The target, flagellar secretion chaperone FliS from Gammaproteobacteria: MYNARVKNYQKEALKTRVAGADRYEIIQMLMAGAVEKMVLAKVSIEKRHLEAKAEHISKASAILEALRGCLDFEVGGEVTENLYALYSYMIDRLLDASIQNDPAIIDEVSNLLKEIKSAWDAIPVDVRQQTLNDNGADANVG

The starting minibinder, 87 residues: MSEIAERALRKIVPLVFDEEFERLDPEEKYEKFLEAYEILRGLSPEDQEEVFEELRKRNPEIADELEQFFIIEEAEDMVFGRRRRRR

Backbone model:
């Protein structure tokens, strides 16, 4: 359960909540969307809906590319470089999954993203605010 | 509740509160939620909230799932711009 801040979002209009989301929250939503697309891709493979599978993988890959593109190398150092390589690996593996129609490869990528998302979700709110204020325009997000 | 919100609710309830909904696989559930999302995104923010308030009264679990679906789709739309929907 989220804190009182999350409850306040539920009481406000949904479109205002998304429009008012900070950069950390948008990244959380994108990670959740990529995981969702991978679940759909696996089901599409099982049902042999290969056009739907390709679409879901393409959308997941586009989200991973956006997450990779949000990394800030000026403040991130080795961690940012490792995340960039990890996202790049995940994008390449999703292509492999699509070519091979192999749901185990989708599981591999999904598990990696869930680990990244778990770490992202664990960042305390006060730390998020200080990072956003200190950087001005961009935080190191991924 | 506004007339627009009421009409939207009448379209959404059969999609997501059908007895068979819990038996749907993820792809089938996705299609139902996507159809509900297209109705919701056409509403004003005030009408959206009225619809979600009524959905929560009926089944808070499904309403929360649809709300999360809506938020995720809107975030993707914000980052990637508007895209053609498959339906």
């Amino acid at each position: 359960m989220y804190n009182a801040r999350v409850k306040n979002y539920q009481k406000e209009a949904l479109k205002t909540r998304v429009a008012g989301a900070d950069r950390y929250e948008i990244i959380q939503m994108l990670m959740a969307g990529a995981v969702e697309k991978m679940v759909l891709a696996k089901v599409s493979i099982e049902k042999r809906h290969l056009e739907a599978k390709a679409e879901h993988i393409s959308k997941a890959s586009a989200i991973l590319e956006a997450l990779r593109g949000c990394l800030d190398f000026e403040v991130g150092g080795e961690v940012t470089e490792n995340l960039y390589a990890l996202y790049s690996y995940m994008i390449d593996r999703l292509l492999d999954a699509s070519i091979q129609n192999d749901p185990a490869i989708i599981d591999e990528v999904s598990n990696l993203l869930k680990e990244i998302k778990s770490a992202w979700d664990a960042i305390p709110v006060d730390v998020r605010q200080q990072t956003l204020n200190d950087n001005g325009a961009d935080a190191n997000v991924g | 509740m506004s007339e627009i919100a009421e009409r939207a609710l009448r379209k959404i309830v059969p999609l997501v509160f059908d007895e068979e909904f819990e038996r749907l696989d993820p792809e089938e559930k996705y299609e139902k939620f996507l159809e509900a999302y297209e109705i919701l995104r056409g509403l004003s923010p005030e009408d959206q909230e009225e619809v979600f308030e009524e959905l929560r009264k009926r089944n808070p679990e499904i309403a929360d799932e649809l709300e999360q679906f809506f938020i995720i789709e809107e975030a993707e739309d914000m980052v990637f711009g508007r895209r053609r929907r498959r339906r």

The site is almost entirely helical. It offers hydrophobic side chains, including Leu14, Met29, Leu30, Leu40, Val43 and Ile63, interspersed with the charges of Arg17, Glu36, Lys37 and Lys47. The binder meets it mainly with its second and fourth helices. All structures and binding effects here are computed estimates, still to be confirmed by experiment.

Each trial is compared with the reference, the best design so far, which is initially the starting sequence.

## Trial 1

Y30M with F52W against the reference: the predicted binding advantage goes to the reference. Binder Met30 keeps target Leu40 but trades His56 for Glu36 and Val39, while Trp52 loses the old phenylalanine's contact with target Leu14. Binder Asp25 and Glu27 also lose their salt bridges to target Lys47. Either swap could be responsible.

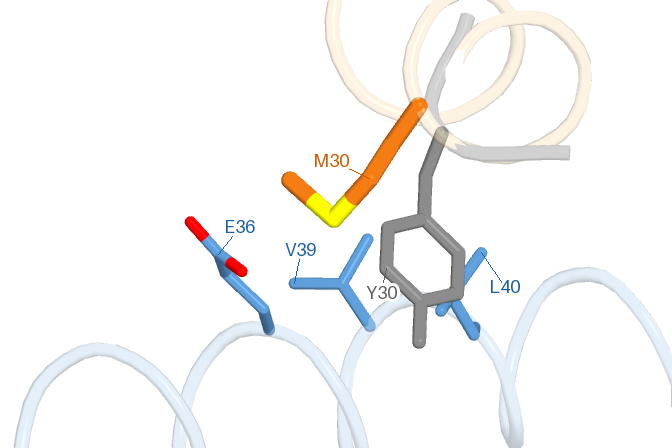
Y30M near target Glu36, Val39 and Leu40, with the old binder laid onto the new pose; old side chains are gray, new ones orange and target residues blue. Dashes in these pictures mark polar contacts in a single prediction; the text counts only contacts that most of the models share.

## Trial 2

Computed for P45E with F69M: weaker binding. In the binder's third helix, Glu45 now rests against target Lys15, which the proline only grazed. In the fourth, Met69 gives up the ring's contact with target Glu36. These small changes do not clearly explain the decline.

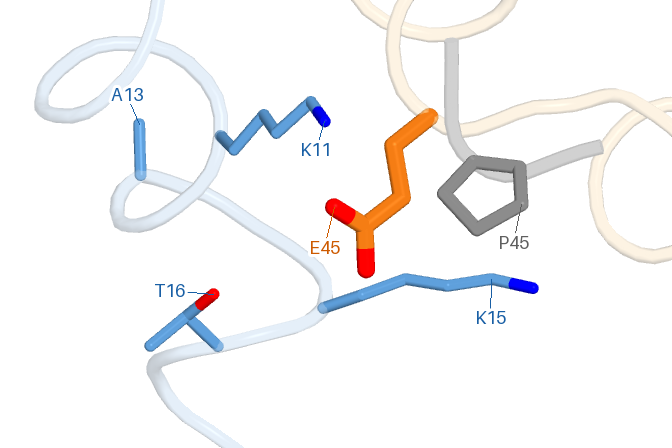
P45E with target Lys11, Ala13, Lys15 and Thr16.

## Trial 3

What R56A does to predicted binding is leave it about as it is. Binder Arg56, in the third helix, only brushes target Gln10, and alanine makes no lasting contact, so the long side chain seems dispensable. The reference stays.

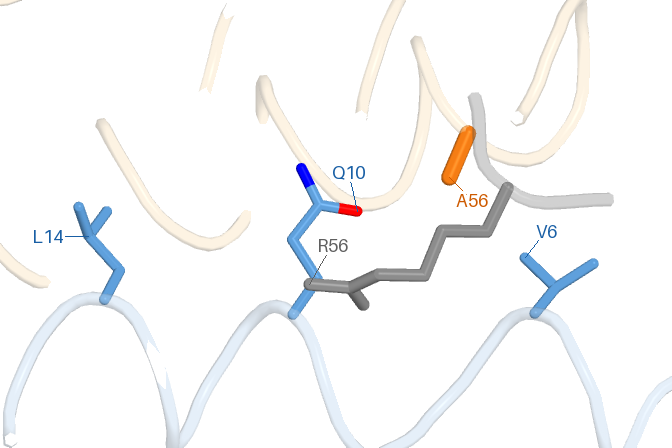
R56A with target Val6, Gln10 and Leu14.

## Trial 4

Introducing E74R and E76G is expected to lower binding sharply. In the reference, binder Glu74 lies against target Val18, while Glu76 pairs with target Lys37 and touches Ile63. The variant has no reliable pose. Losing Glu76 is a plausible cause, and glycine tends to destabilize helices, but the charge reversal at 74 may also contribute.

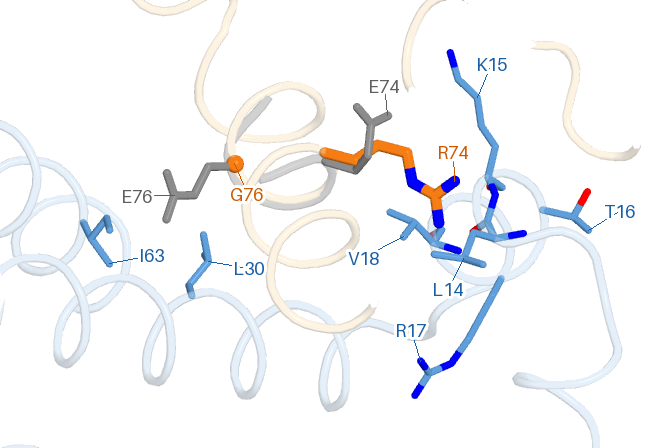
E76G and E74R laid onto the earlier design's pose, with target residues including Arg17, Val18, Leu30 and Ile63.

## Trial 5

A75Y against the reference: the reference has the predicted advantage. Binder Ala75 sits on target Met29, whereas the tyrosine lies against Leu30. The binder shifts, its Glu49 gaining a salt bridge to target Arg17 and its Glu74 leaving Val18. I infer that the ring is too bulky for this part of the fourth helix to seat as before.

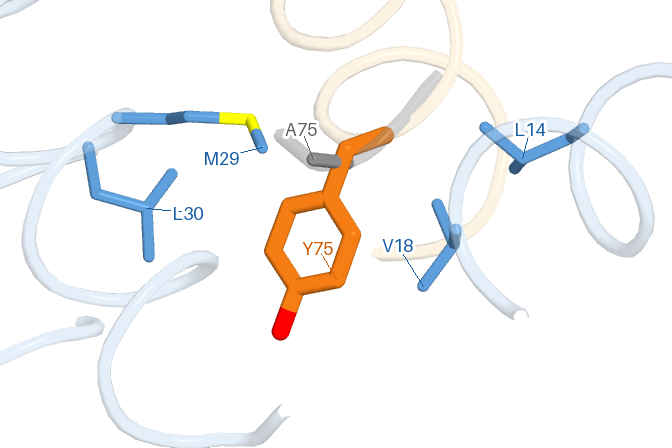
A75Y with target Leu14, Val18, Met29 and Leu30.

## Trial 6

For E28P with E49I, the computed result is much weaker binding. Binder Ile49 settles against target Lys11, Glu12 and Ala13, where the glutamate only skimmed the surface. Pro28 loses a marginal contact with target Lys47, and neighbouring Glu27 loses its salt bridge to that lysine. Proline may disturb the start of the second helix, though neither swap is tested alone.

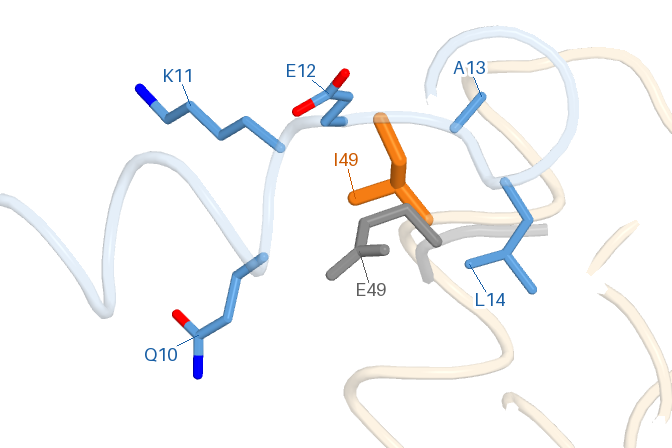
E49I with target Gln10 through Leu14.

## Trial 7

The predicted effect of E27Q with R86K is to weaken binding. Binder Glu27 hydrogen-bonds to target Ser44 and His49 and pairs with Lys47. Neutral Gln27 abandons all three, touching target Ala52 and hydrogen-bonding to His56. In the binder's tail, Lys86 drops the arginine's salt bridge to target Glu55. Either lost ion pair could matter.

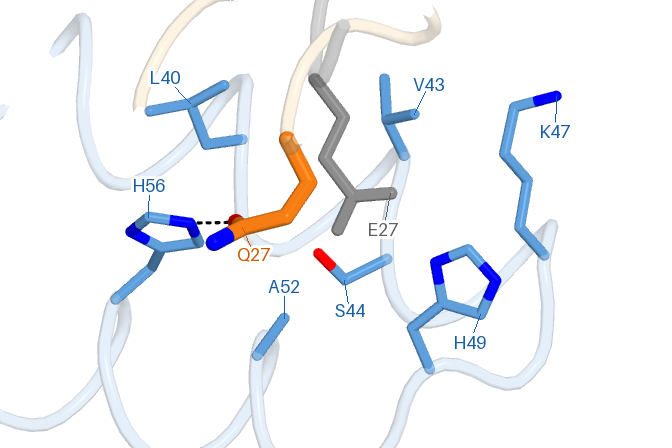
E27Q with target residues including Ser44, Lys47, His49, Ala52 and His56.

## Trial 8

Introducing I71R is predicted to raise binding greatly. Binder Ile71 touches target Arg17, Val18 and Met29; the arginine keeps only Met29, and binder Glu74 and Met78 also leave Val18. No new salt bridge appears, so the contacts alone do not explain the gain. Perhaps arginine, with its flexible stem and water-loving tip, lets the fourth helix seat better than a hydrophobic residue does. I71R is carried into the new reference.

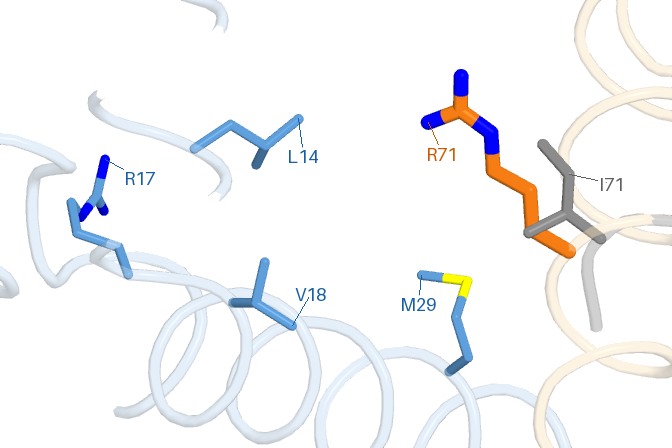
I71R with target Leu14, Arg17, Val18 and Met29.

## Trial 9

P26T with A75F against the new reference: a large predicted advantage to the reference. Binder Thr26 keeps the proline's contact with target Val43. Ala75 here touches target Ile26 and Met29, while Phe75 reaches Val18, Ile26 and Leu30. Binder Met78 and Val79 lose Ile26 and Leu30 respectively, suggesting that the ring displaces its own neighbours, although P26T may share the cost.

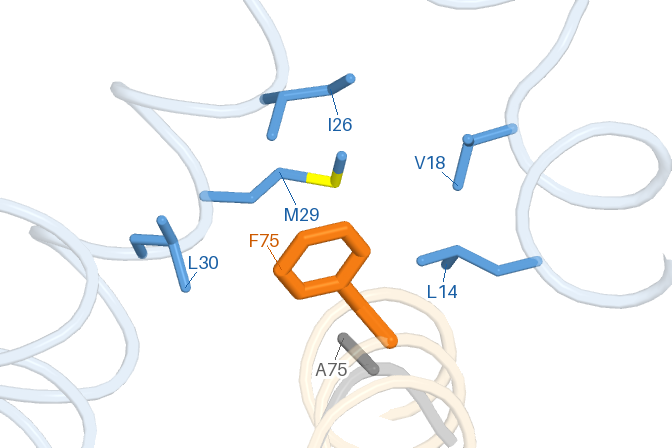
A75F with target Leu14, Val18, Ile26, Met29 and Leu30.

## Trial 10

Computed for F69Y with R85L: essentially unaltered binding. Binder Tyr69 lies against target Glu36 just as the phenylalanine does, with no evident benefit from its hydroxyl. Tail position 85 has no persistent target contact as either residue. Neither swap is kept.

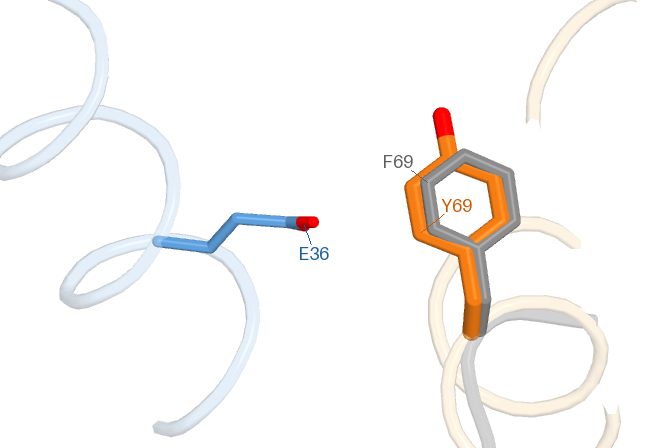
F69Y beside target Glu36, with the old binder laid onto the new pose.

## Trial 11

E73R with F80L leaves predicted binding about where it is. Binder Glu73 sits close to the like charge of target Glu36. Arginine turns that into a salt bridge but approaches the positive Lys37, apparently exchanging one repulsion for another. Binder Leu80 retains target Ala62 and Ile63 but lacks the phenylalanine's reach to Ala66. The reference stands.

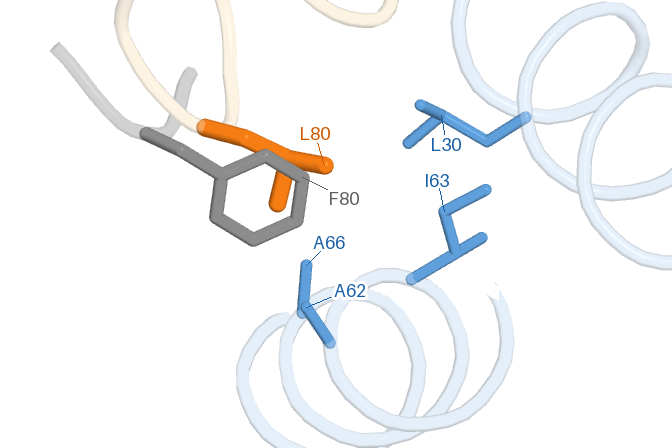
F80L with target Leu30, Ala62, Ile63 and Ala66.

## Trial 12

Introducing D25M and Y30Q is expected to lower binding. In the binder's loop, Met25 cannot replace the aspartate's salt bridge and merely grazes target Lys47. Binder Gln30 keeps target Leu40 but loses the tyrosine's contact with Glu36. The pose moves, and binder Glu27 loses its hydrogen bond to target His49. Both swaps plausibly loosen this end of the interface.

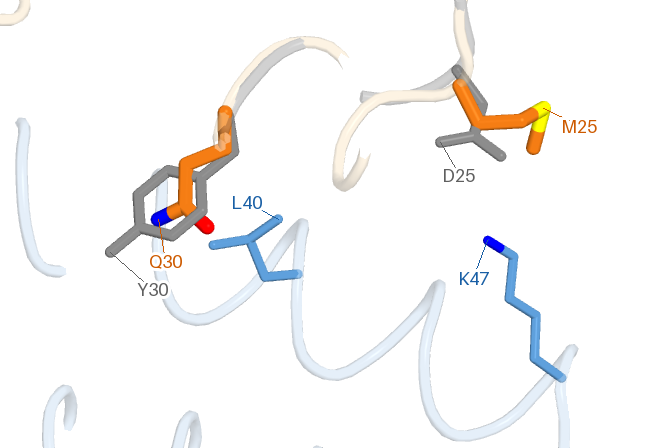
Y30Q and D25M near target Leu40 and Lys47, with the old binder laid onto the new pose.

## Trial 13

E28D with F69A against the reference: a predicted tie. Binder position 28 stays acidic and at the fringe of target Lys47. Ala69 loses the ring's contact with target Glu36, which suggests that this contact contributes little. Neither swap goes forward.

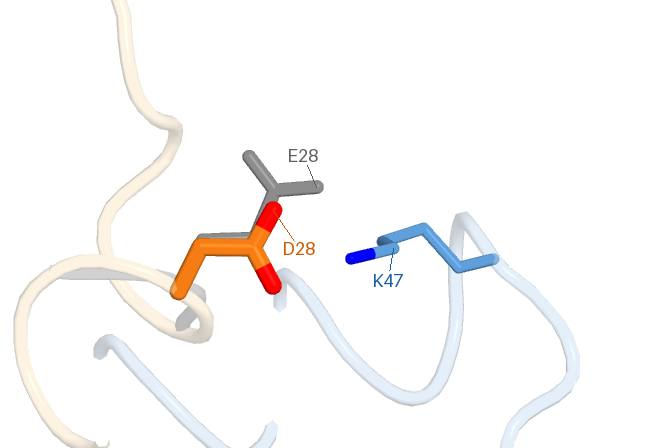
E28D beside target Lys47, with the old binder laid onto the new pose.

## Trial 14

Computed for F69M with E76K: far weaker binding. No dependable pose emerges. Binder Phe69 normally touches target Glu36, but its tolerance of alanine points suspicion toward position 76. There, lysine would replace a salt bridge to target Lys37 with repulsion, beside the contact with Ile63. A separate cost from methionine cannot be excluded.

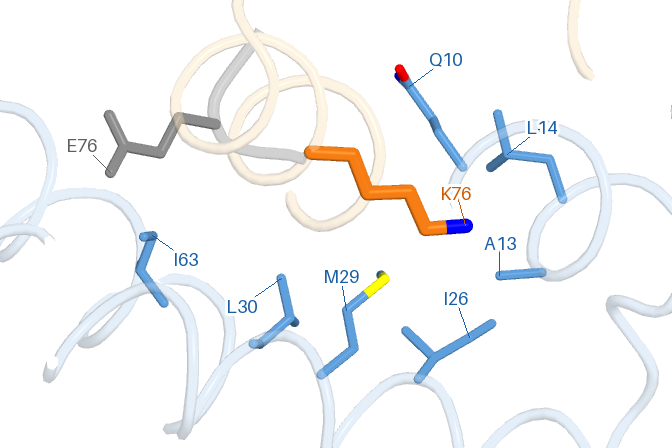
E76K with target residues including Ile26, Met29, Leu30 and Ile63.

## Trial 15

What R41Y and R85Y do to predicted binding is strengthen it. Binder position 41, in the second helix, has no stable target contact before or after. In the tail, Tyr85 just brushes target Lys59, where the arginine held nothing. That hardly accounts for the gain, and neither swap can be credited alone. Both join I71R in the reference.

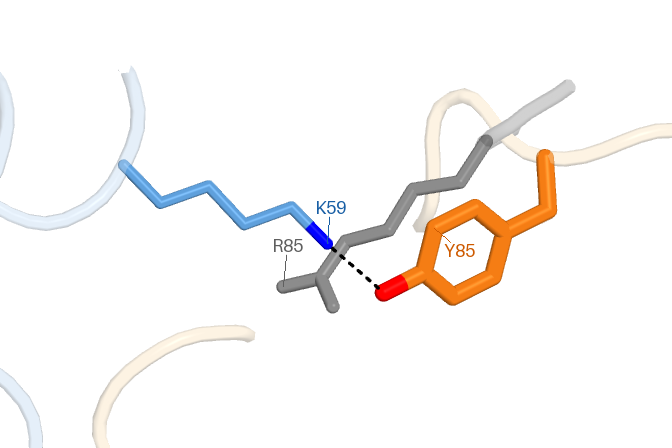
R85Y near target Lys59, with the old binder laid onto the new pose.

## Trial 16

Introducing R71F is predicted to lower binding substantially. Binder Arg71 touches only target Met29; phenylalanine adds Leu14, Arg17 and Val18. The pose shifts, bringing binder Phe52 and Glu67 onto target Leu14 and pairing Glu67 with Arg17. This resembles the starting isoleucine's arrangement, so a hydrophobic residue here may draw the binder into a less favorable seat despite touching more surface.

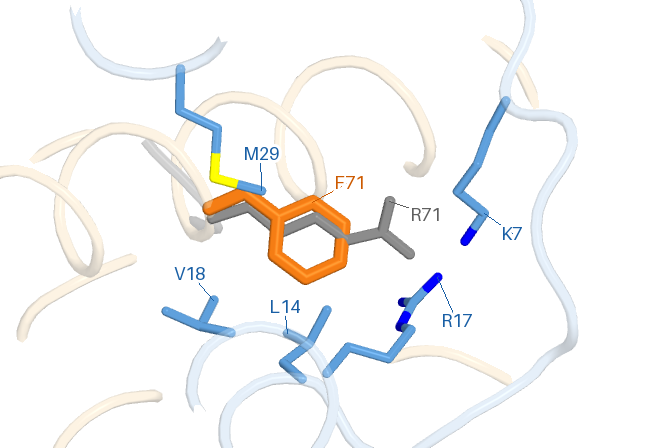
R71F with target Lys7, Leu14, Arg17, Val18 and Met29, the old binder laid onto the new pose.

## Trial 17

I72L against the reference: the reference wins by a wide predicted margin. Binder Ile72 rests on target Ala32. Leucine also reaches Met29, while binder Arg71 loses that methionine and the pose shifts. The two isomers branch at different carbons, so shape appears to matter here, with leucine possibly intruding on its neighbour's place.

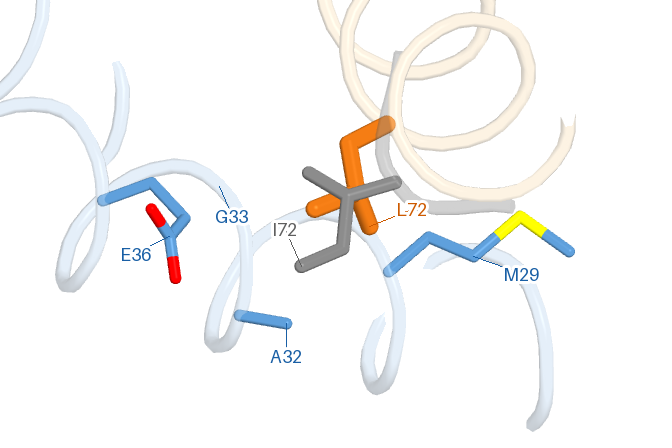
I72L with target Met29, Ala32, Gly33 and Glu36.

## Trial 18

For Y30H with R71L, computed binding is much weaker. Binder His30 keeps target Leu40 but loses Glu36. Leu71 leaves target Met29 for Leu14, Arg17 and Val18, the pose moves, and binder Glu76 comes off target Ile63. This fits the behaviour of other hydrophobic residues at 71, though the histidine may add to the loss.

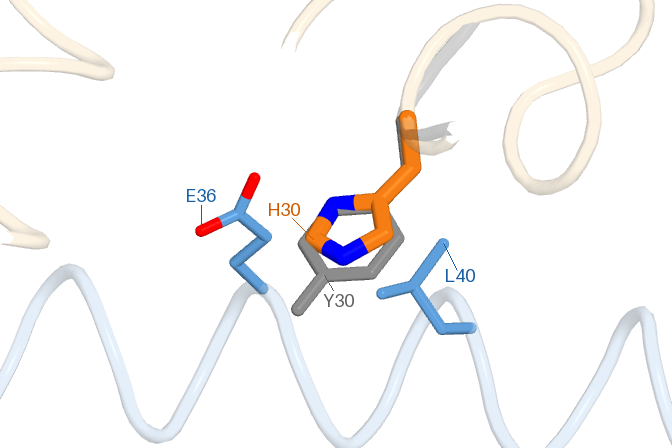
Y30H near target Glu36 and Leu40, with the old binder laid onto the new pose.

## Trial 19

The predicted effect of F69M with A75L is to weaken binding greatly. Binder Met69 lets go of target Glu36. Leu75 extends the alanine's Met29 contact to target Ile26 and Leu30, and in the shifted pose binder Met78 and Val79 lose those same residues. Crowding at 75 again seems likely, although methionine's share is unresolved.

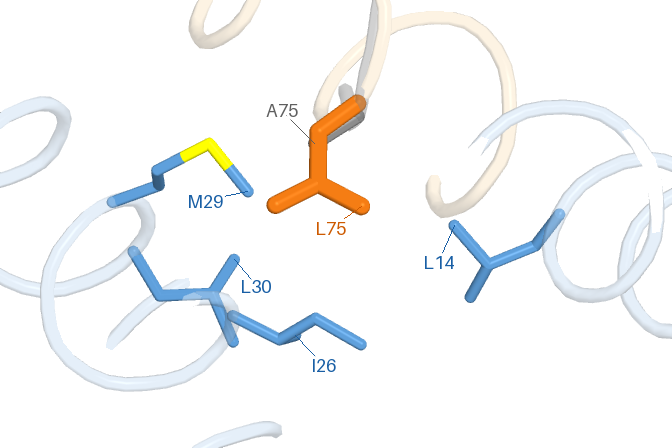
A75L with target Leu14, Ile26, Met29 and Leu30, the old binder laid onto the new pose.

## The resulting design

The best design comes from trial 15 and carries R41Y, I71R and R85Y. It is predicted to bind far better than the start, with a confidently modelled interface.

Its sequence: MSEIAERALRKIVPLVFDEEFERLDPEEKYEKFLEAYEILYGLSPEDQEEVFEELRKRNPEIADELEQFFRIEEAEDMVFGRRRYRR

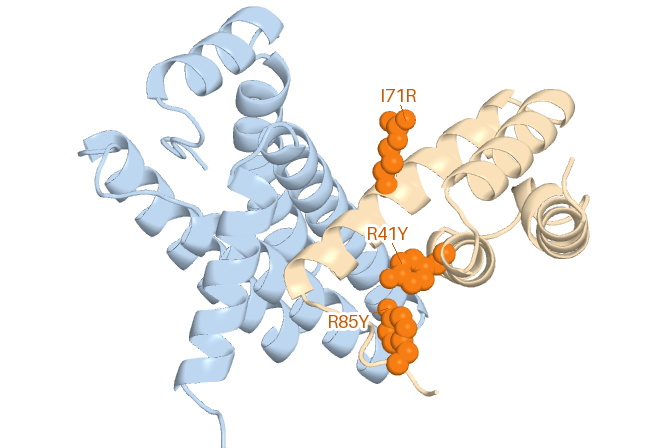
The final complex, with the target pale blue, the binder pale orange and side chains that differ from the start as orange spheres.

The predictions favor a closely fitted fourth helix. On the binder, that means arginine at 71 and a small alanine at 75 against target Met29, isoleucine at 72 over Ala32, and glutamate at 76 pairing with Lys37 and touching Ile63. Binder Met78, Val79 and Phe80 supply nonpolar packing against target Ile26, Leu30 and the Ala62 to Ala66 patch respectively.

At the other end, the models favor acidic binder residues at 25 and 27 for target Lys47, with Glu27 also bonding to Ser44 and His49, and tyrosine at 30 over Leu40. The evidence for these, as for Glu76, comes only from paired swaps. Binder positions 56, 73 and 80 tolerate the swaps tried, and 69 accepts tyrosine or alanine. The tyrosines at 41 and 85 are favored together, for reasons that remain unclear.

What the predictions disfavor is hydrophobic residues at binder position 71, leucine at 72, bulk at 75 and, probably, removal of the acids facing the target's lysines. On this surface, preserving how the helix sits appears to count for more than adding contacts.